# Editing a minibinder against a Litorivivens hydrogenase maturation protease

The binder covered a patch of the Litorivivens hydrogenase maturation protease where helices displayed methionines, aromatic rings and other nonpolar side chains. Loops bordered this oily surface, offering charged groups and backbone atoms for hydrogen bonding.

Target sequence: MKTAIIGCGNANRSDDGVGSYVVNALHHALKDEANVECHDTGTNGMEVMFKARGCDRLIVIDACTPTGRPGALYRVPGEELACLPDPGLNLHGFRWQNALYAGQKIYREHFPRFVDVYLIEALQLQLGLSLSDPVRQTADHLIQQLLTELAAKEGIHA

Starting binder, 66 residues in a three-helix fold: QDFDFDDEDSEPGFVYKFLLFFLEERRKRGYLEQFKKSMEEYIKNMPEEKRELYEEAFEEALKRLQ

Predicted structure:
């Protein structure tokens, strides 16, 4: 089983760098696993599907916009992923949602069979290289959660 | 820099196919010109090392759109 783990977002915009933070930690921890590839695609949503091409499992990590619960972790439900809405003309954050929408239609039966999208709610999005405390705490928990799940599912013993 | 847009396993070929998909979908819906402007702005704001690839892929996809 080939797994792609992709971090999205702008690492120069404080909590919008959380995808980069998580994926870089996972890359380090999983560097000896031939069936797992970790990629930081930044703000380029089209690169998400390019890096994920041919994988069986796709894991996407990104920030989401503040709604008053900074550091909240959301896992996008599979039924929502199966019915992604057409993004229309919205290219401002052309990220995981637009990438998966197009990828599903372009790849059809070759689209990854298992997809998980994790979103961490941002506190701050101004220019900066640091994660806020609540976002970083959630990112650290997600890193450990994913390492545990990958060890159980893929037979990986970290 | 010669990009091979026919090689779907390469980044240039993939980007071209992805852009052509969106251009065709937006033309069908009557949003082609608006989408072109949005995509030009999106590409202009990309990191410099990626910009040439996406600009040329976009131009090639526009030629194919008819």
């Amino acid at each position: 089983m080939k797994t792609a783990i992709i971090g999205c977002g702008n690492a120069n915009r404080s909590d919008d760098g959380v995808g980069s933070y998580v994926v870089n930690a996972l890359h380090h921890a999983l560097k000896d696993e031939a069936n797992v590839e970790c990629h930081d695609t930044g703000t380029n949503g089209m690169e998400v599907m390019f890096k994920a091409r041919g994988c069986d499992r796709l894991i996407v990590i990104d920030a989401c916009t503040p709604t008053g619960r900074p550091g909240a972790l959301y896992r996008v439900p599979g039924e929502e992923l199966a019915c992604l809405p057409d993004p229309g003309l919205n290219l401002h954050g052309f990220r995981w949602q637009n990438a998966l929408y197009a990828g599903q239609k372009i790849y059809r039966e070759h689209f990854p069979r298992f997809v998980d999208v994790y979103l961490i709610e941002a506190l701050q999005l101004q220019l900066g290289l640091s994660l806020s405390d609540p976002v970083r705490q959630t990112a650290d928990h997600l890193i450990q959660q994913l390492l545990t799940e990958l060890a159980a599912k893929e037979g990986i013993h970290a | 820099q010669d990009f091979d847009f026919d090689d779907e396993d390469s980044e240039p070929g993939f980007v071209y196919k992805f852009l052509l998909f969106f251009l065709e979908e937006r033309r069908k819906r009557g949003y082609l010109e608006q989408f072109k402007k949005s995509m030009e702005e999106y590409i202009k704001n990309m990191p410099e090392e990626k910009r040439e690839l996406y600009e040329e892929a976009f131009e090639e996809a526009l030629k194919r759109l008819q």

All structures and binding effects described here were inferred by computation, not observed in experiments. In each round, a script applied several edits together to the running best. Edited residues always belong to the binder, and their contact partners to the target.

## Round 1: L19K, Y31L, Y54W

Binder L19 and Y54 rested against target M46, Y54 also hydrogen-bonded to N44, and Y31 touched L89. The predicted effect was negative, so the starting design stayed. The variant could not be placed reliably; a charged lysine beside the target's methionine may have contributed.

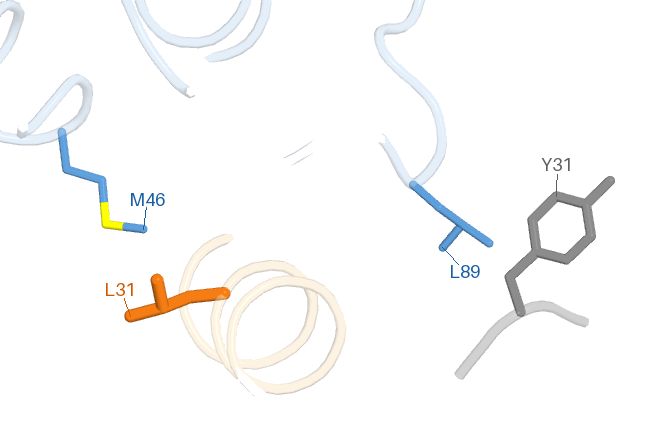
Y31L near target M46 and L89, overlaid on the earlier pose, with the old side chain gray, the new one orange and target residues blue. Throughout, dashed lines are the polar contacts of just the one model drawn; the text follows the consensus of the predictions, so the two can differ.

## Round 2: Q34V, M39K, Y42M

In helix 2, Q34 met target L89, M39 met M46 and L91, and Y42 touched F94 while bonding to the T43 and G45 backbone. These edits were predicted to be damaging and were dropped. No dependable pose emerged, possibly because a charge entered a nonpolar contact as an aromatic ring left.

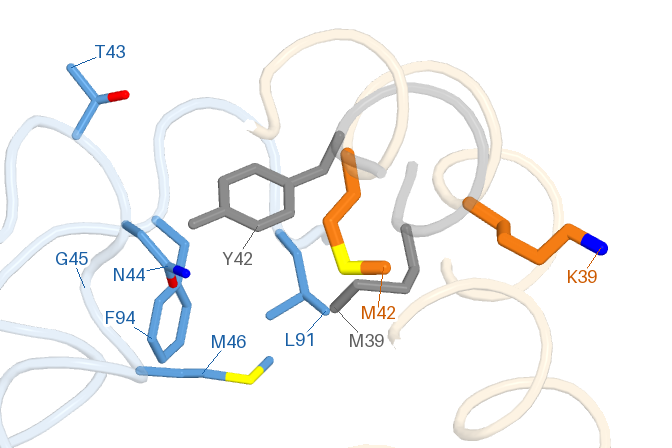
Y42M and M39K beside target T43, G45, M46, L91 and F94.

## Round 3: D2P, F14M, R26Y

Binder D2 had no lasting contact. In helix 1, F14 lay against target M49, F50 and Y107, while R26 formed a salt bridge with D86 and bonded to the G88 backbone. The predicted effect was positive, making this the running best.

P2 remained uninvolved, M14 met target F50 and R53, and Y26 leaned on P87 while bonding to the P85 backbone. Binder D9 gained a salt bridge to R53. Tyrosine plausibly suited this stretch by offering both a ring and a hydroxyl, although no edit was tested alone.

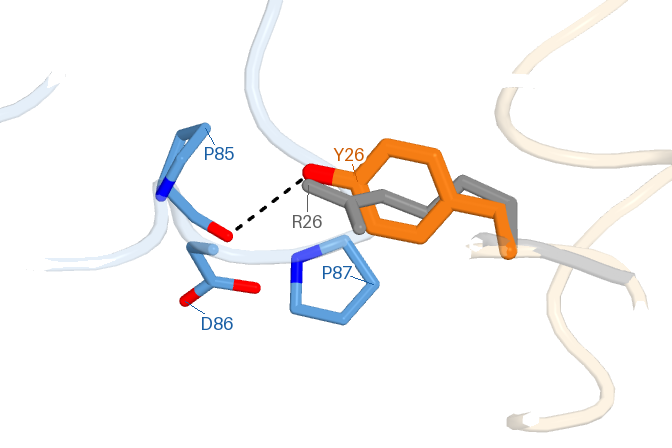
R26Y near target P85, D86 and P87, with the old binder overlaid on the new pose.

## Round 4: E8P, F21V, F22L, Y42F

Binder E8 grazed target R53, F21 touched A102, K105 and I106, F22 touched P85, F94 and A102, and Y42 now met M46, L91 and H92. The set was predicted to be advantageous and was carried forward.

P8 and V21 kept their predecessors' partners. L22 settled against target L84, N98 and A102, F42 against N44 and F94, and binder E25 gained a hydrogen bond to Y101. Smaller side chains may have let helix 1 seat more snugly.

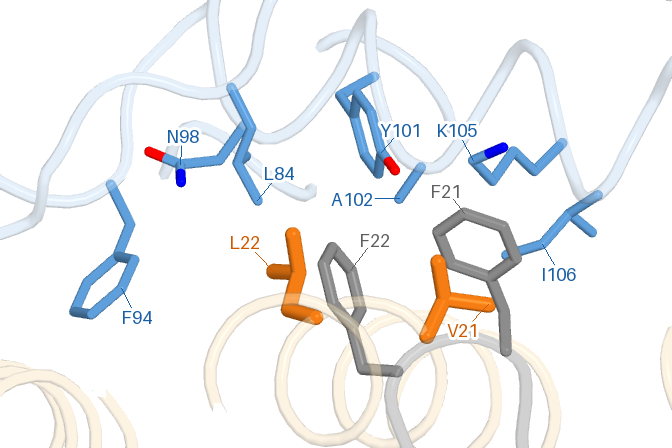
F22L and F21V among target L84, N98, A102, K105 and I106.

## Round 5: D9L, L22E, Y26H, R29N

Binder D9 paired with target R53, while L22, Y26 and R29 surrounded L84, the latter two also bonding to the target's backbone. The predicted effect was strongly negative, and the running best stood. The variant had no trustworthy placement. Burying glutamate in leucine's place was one likely cost.

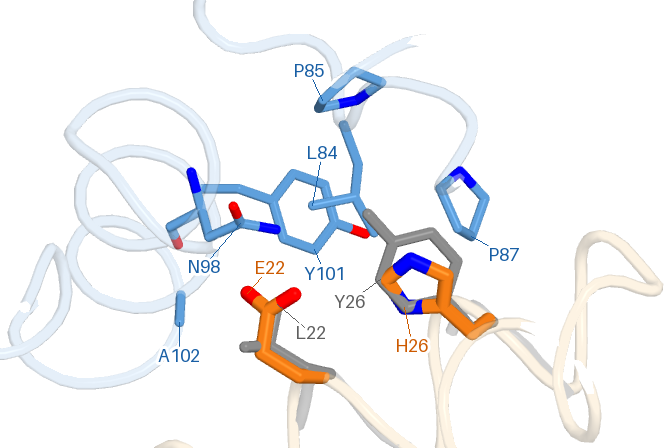
L22E and Y26H overlaid on the earlier pose, near target L84, P85, P87 and N98.

## Round 6: L19F, E25I, F42A

Binder L19 touched target M46, E25 touched L84 and bonded to Y101, and F42 covered N44 and F94. Predicted to be very damaging, these edits were discarded. F19 and I25 kept the same neighbors, but the hydrogen bond vanished, A42 made no lasting contact, and binder M39 left M46. Losing both a ring and a polar anchor probably mattered.

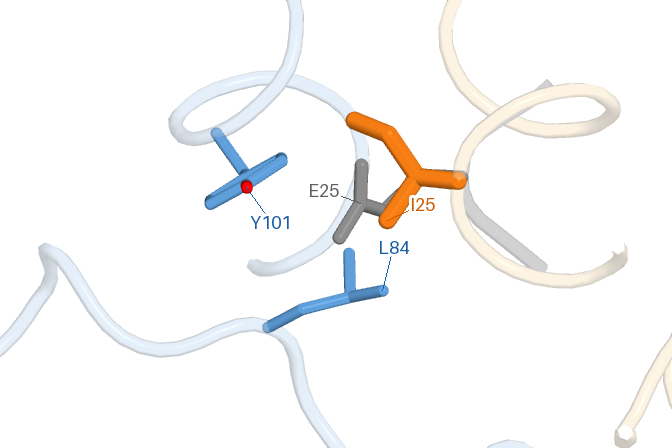
E25I beside target L84 and Y101.

## Round 7: E11D, F18I, S38R, F42W

Binder E11 sat near the like-charged target E47, F18 spanned M49, F50, A99, A102, I106 and Y107, and S38 and F42 both touched F94. The predicted effect was positive, and all four edits entered the running best.

D11 touched target F50 and formed a salt bridge with R53, which binder D9 lost. I18 fitted among M46, M49, A102 and I106, W42 covered N44, G93 and F94, and R38 only skimmed the surface. Better charge pairing and a broader ring could explain the gain.

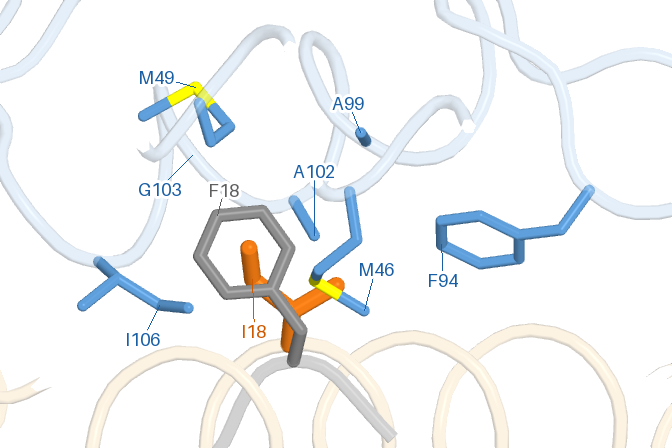
F18I among target M46, M49, F94, A102 and I106.

## Round 8: P8V, S10E, L19Y, W42F

The backbone of binder P8 bonded to target Y107, S10 grazed R53, L19 grazed M46 and F94, and W42 covered N44, G93 and F94. The combination was predicted to be highly damaging and was set aside. V8 and E10 reached target F50 and Y19 met M46, but F42 kept only N44, and E10 approached E47. Repulsion and reduced loop coverage were plausible causes.

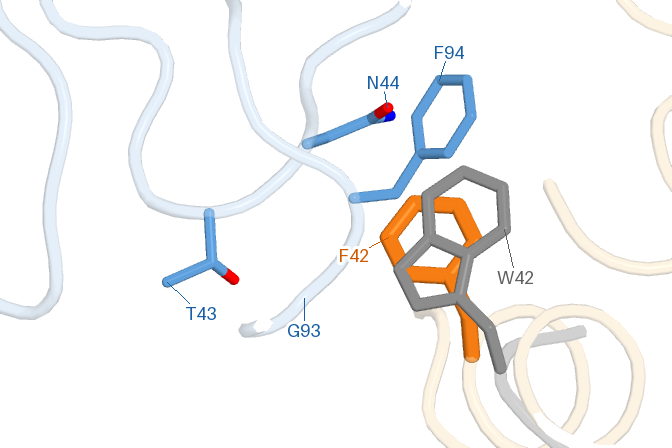
W42F beside target T43, N44, G93 and F94.

## Round 9: S10D, K17Y, R29A

Binder S10 lay at the edge of target R53, K17 rested on I106, and R29 held L84 through packing and a backbone hydrogen bond. A strongly negative predicted effect left the running best unchanged. Y17 and A29 hardly reached their partners, and binder P8 and D9 lost their backbone bonds. D10 sat near target E47, again suggesting repulsion.

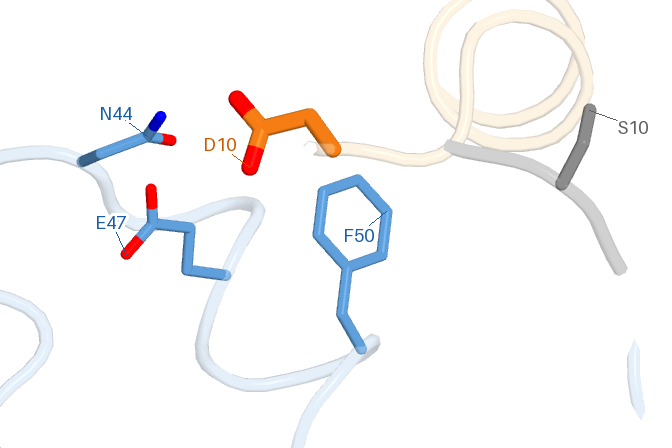
S10D near target N44, E47 and F50, with the old binder overlaid on the new pose.

## Round 10: I18R, V21Y, E25R, R38L

Binder I18 and V21 shared target A102 and I106, E25 bonded to Y101, and R38 brushed P87, G88 and N90. The edits were predicted to be severely damaging and were not kept. No reliable complex formed in the prediction, perhaps because charge and bulk had entered the nonpolar center.

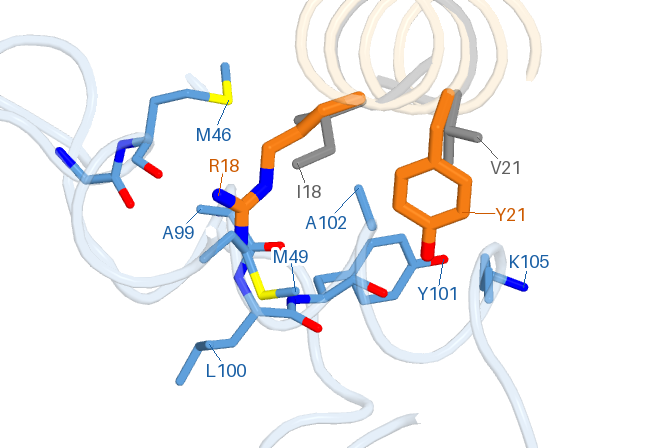
I18R and V21Y overlaid on the earlier pose, near target M46, M49, A102 and K105.

## Round 11: L22F, E25I, Y31F

Binder L22 nestled among target L84, F94, N98 and A102, while E25 and Y31 hydrogen-bonded to Y101 and D86, respectively. The predicted effect was sharply negative, and the running best remained. The pose was uncertain. Phenylalanine had been accommodated at position 22 earlier, so the changed surroundings or the removal of hydrogen-bonding groups may have been responsible.

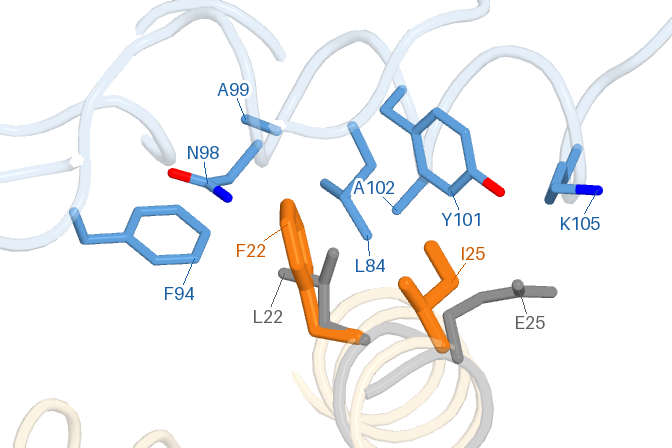
L22F and E25I overlaid on the earlier pose, near target L84, F94, Y101 and A102.

## Round 12: P12A, V15A, R38S

Binder P12 had no regular partner, V15 touched target M46 and F50, and R38 was peripheral. The edits were predicted to be tolerated, with essentially no change, and were not adopted. A15 kept both partners, A12 and S38 made no lasting contact, and binder Y54 gained N44 and F50. These positions apparently did not need large side chains.

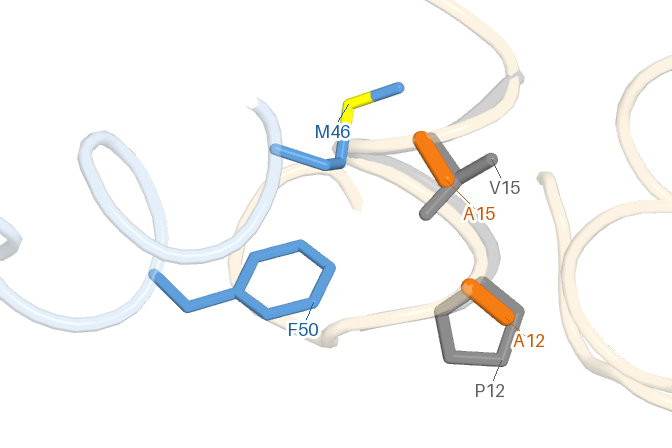
V15A and P12A with target M46 and F50.

## Round 13: K17F, L19M, L22A, K50L

Binder K17 touched target I106, L19 skimmed M46 and F94, L22 lay between L84 and A102, and K50 in helix 3 formed a salt bridge with E47. The predicted effect was heavily negative, so the variant was dropped. F17 kept I106 and M19 grazed M46, but A22 retained only F94, and L50 merely brushed N44. An underfilled pocket and the missing salt bridge were likely costs.

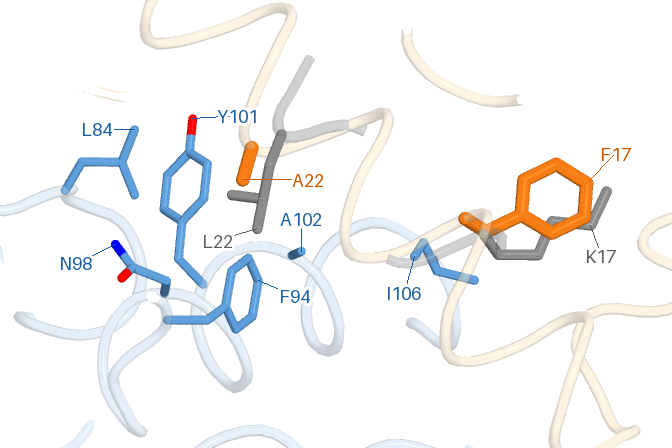
L22A and K17F near target L84, F94, A102 and I106.

## Round 14: P8K, D9M, L19A, Q34W

The backbones of binder P8 and D9 bonded to target Y107 and R53, while L19 and Q34 made glancing contacts. This set was predicted to be very damaging and was rejected. K8 and M9 preserved those bonds and added packing, and W34 met target P87 and G93. However, A19 lost contact, and binder W42, K50 and Y54 lost their interactions with F94, E47 and M46. These mixed changes did not clearly explain so large a decline.

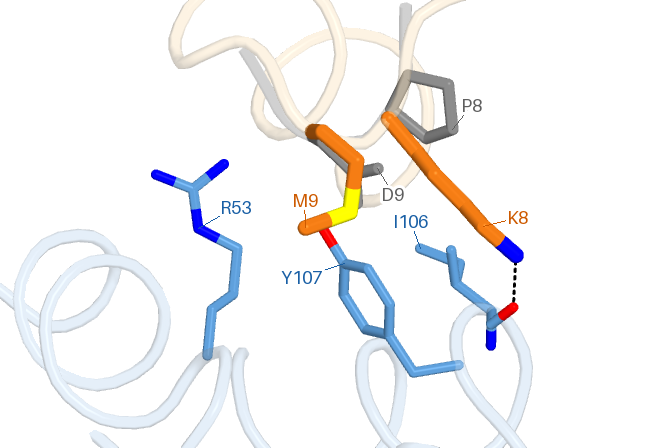
P8K and D9M beside target R53, I106 and Y107.

## Round 15: M14I, E25Y, R29K, K50F

Binder M14 reached target M49, F50, R53 and Y107, while E25, R29 and K50 made polar links to Y101, L84 and E47. With a strongly negative predicted effect, the variant was passed over. I14 kept only target F50 and R53, and binder positions 29 and 50 disengaged. Y25 packed against C83, L84 and Y101 and bonded to the L84 backbone, apparently without offsetting those losses.

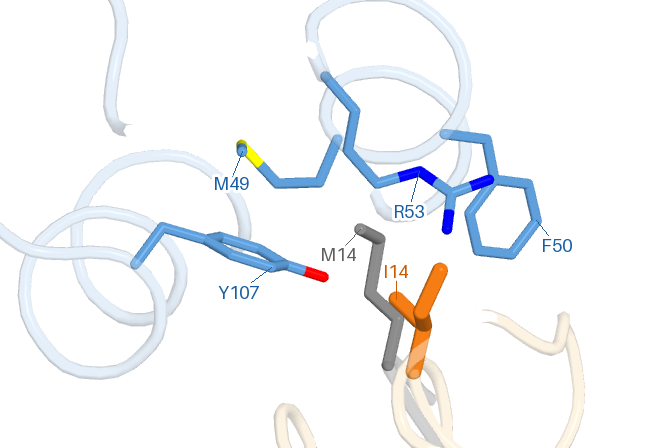
M14I among target M49, F50, R53 and Y107.

## Round 16: D9Q, K17H, I18M, V21G

Binder D9 bonded through its backbone to target R53, and K17, I18 and V21 clustered around I106. The edits were predicted to be highly damaging, and the running best held. No convincing pose was found. Glycine may have both removed packing and destabilized helix 1.

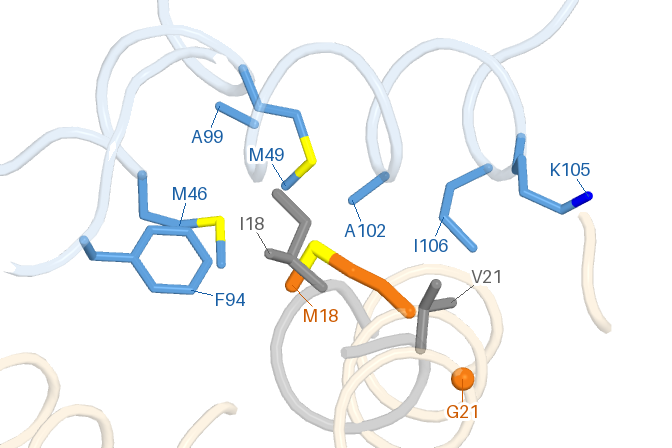
I18M and V21G near target M46, M49, A102 and I106.

## Round 17: L19R, L22I, Y26E, R38Q

Binder L19 and R38 touched the target lightly, L22 and Y26 shared L84, and Y26 bonded to P85 and N98. The predicted effect was severely negative, and the edits were discarded. The binder's placement was unresolved. Possible causes included arginine beside nonpolar residues and glutamate near target D86.

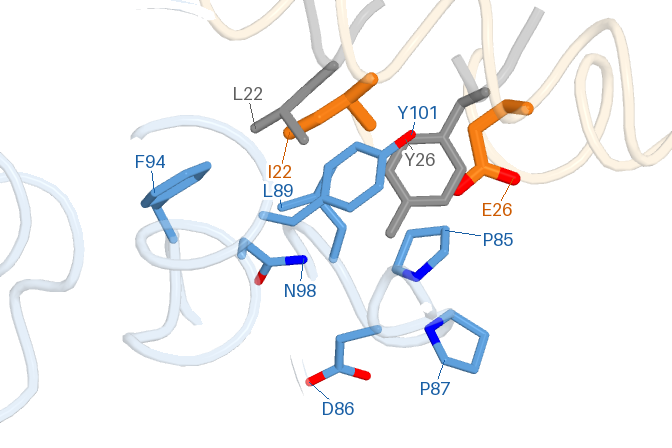
L22I and Y26E near target P85, D86, P87, F94 and N98.

## The resulting design

The overall best came from round 7, combined the edits of rounds 3, 4 and 7, and was predicted to be far better than the start.

Final sequence: QPFDFDDPDSDPGMVYKILLVLLEEYRKRGYLEQFKKRMEEWIKNMPEEKRELYEEAFEEALKRLQ

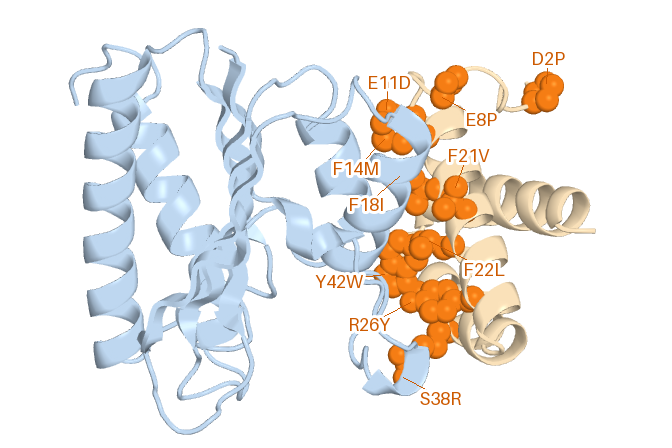
The final complex, with the target pale blue, the binder pale orange and side chains that differ from the start as orange spheres.

## What this target wants from a binder

Because edits always came in groups, preferences at single positions remain inferences. The predictions favored medium-sized nonpolar side chains along helix 1: M14, I18, V21 and L22, covering target M46, M49, F50, L84, A102 and I106. They also favored aromatic rings on the flanks, with binder Y26 against target P85 and P87, and W42 over N44, G93 and F94.

Around that center, the favored polar links joined binder D11 to target R53, E25 to Y101, R29 to the L84 backbone, Y31 to D86 and K50 to E47. Binder positions 12, 15 and 38 accepted small residues.

The predictions disfavored designs with acids at binder position 10, charges at 18, 19 or 22, alanine or glycine in place of the packing side chains at 21, 22 or 42, or nonpolar replacements for the polar anchors.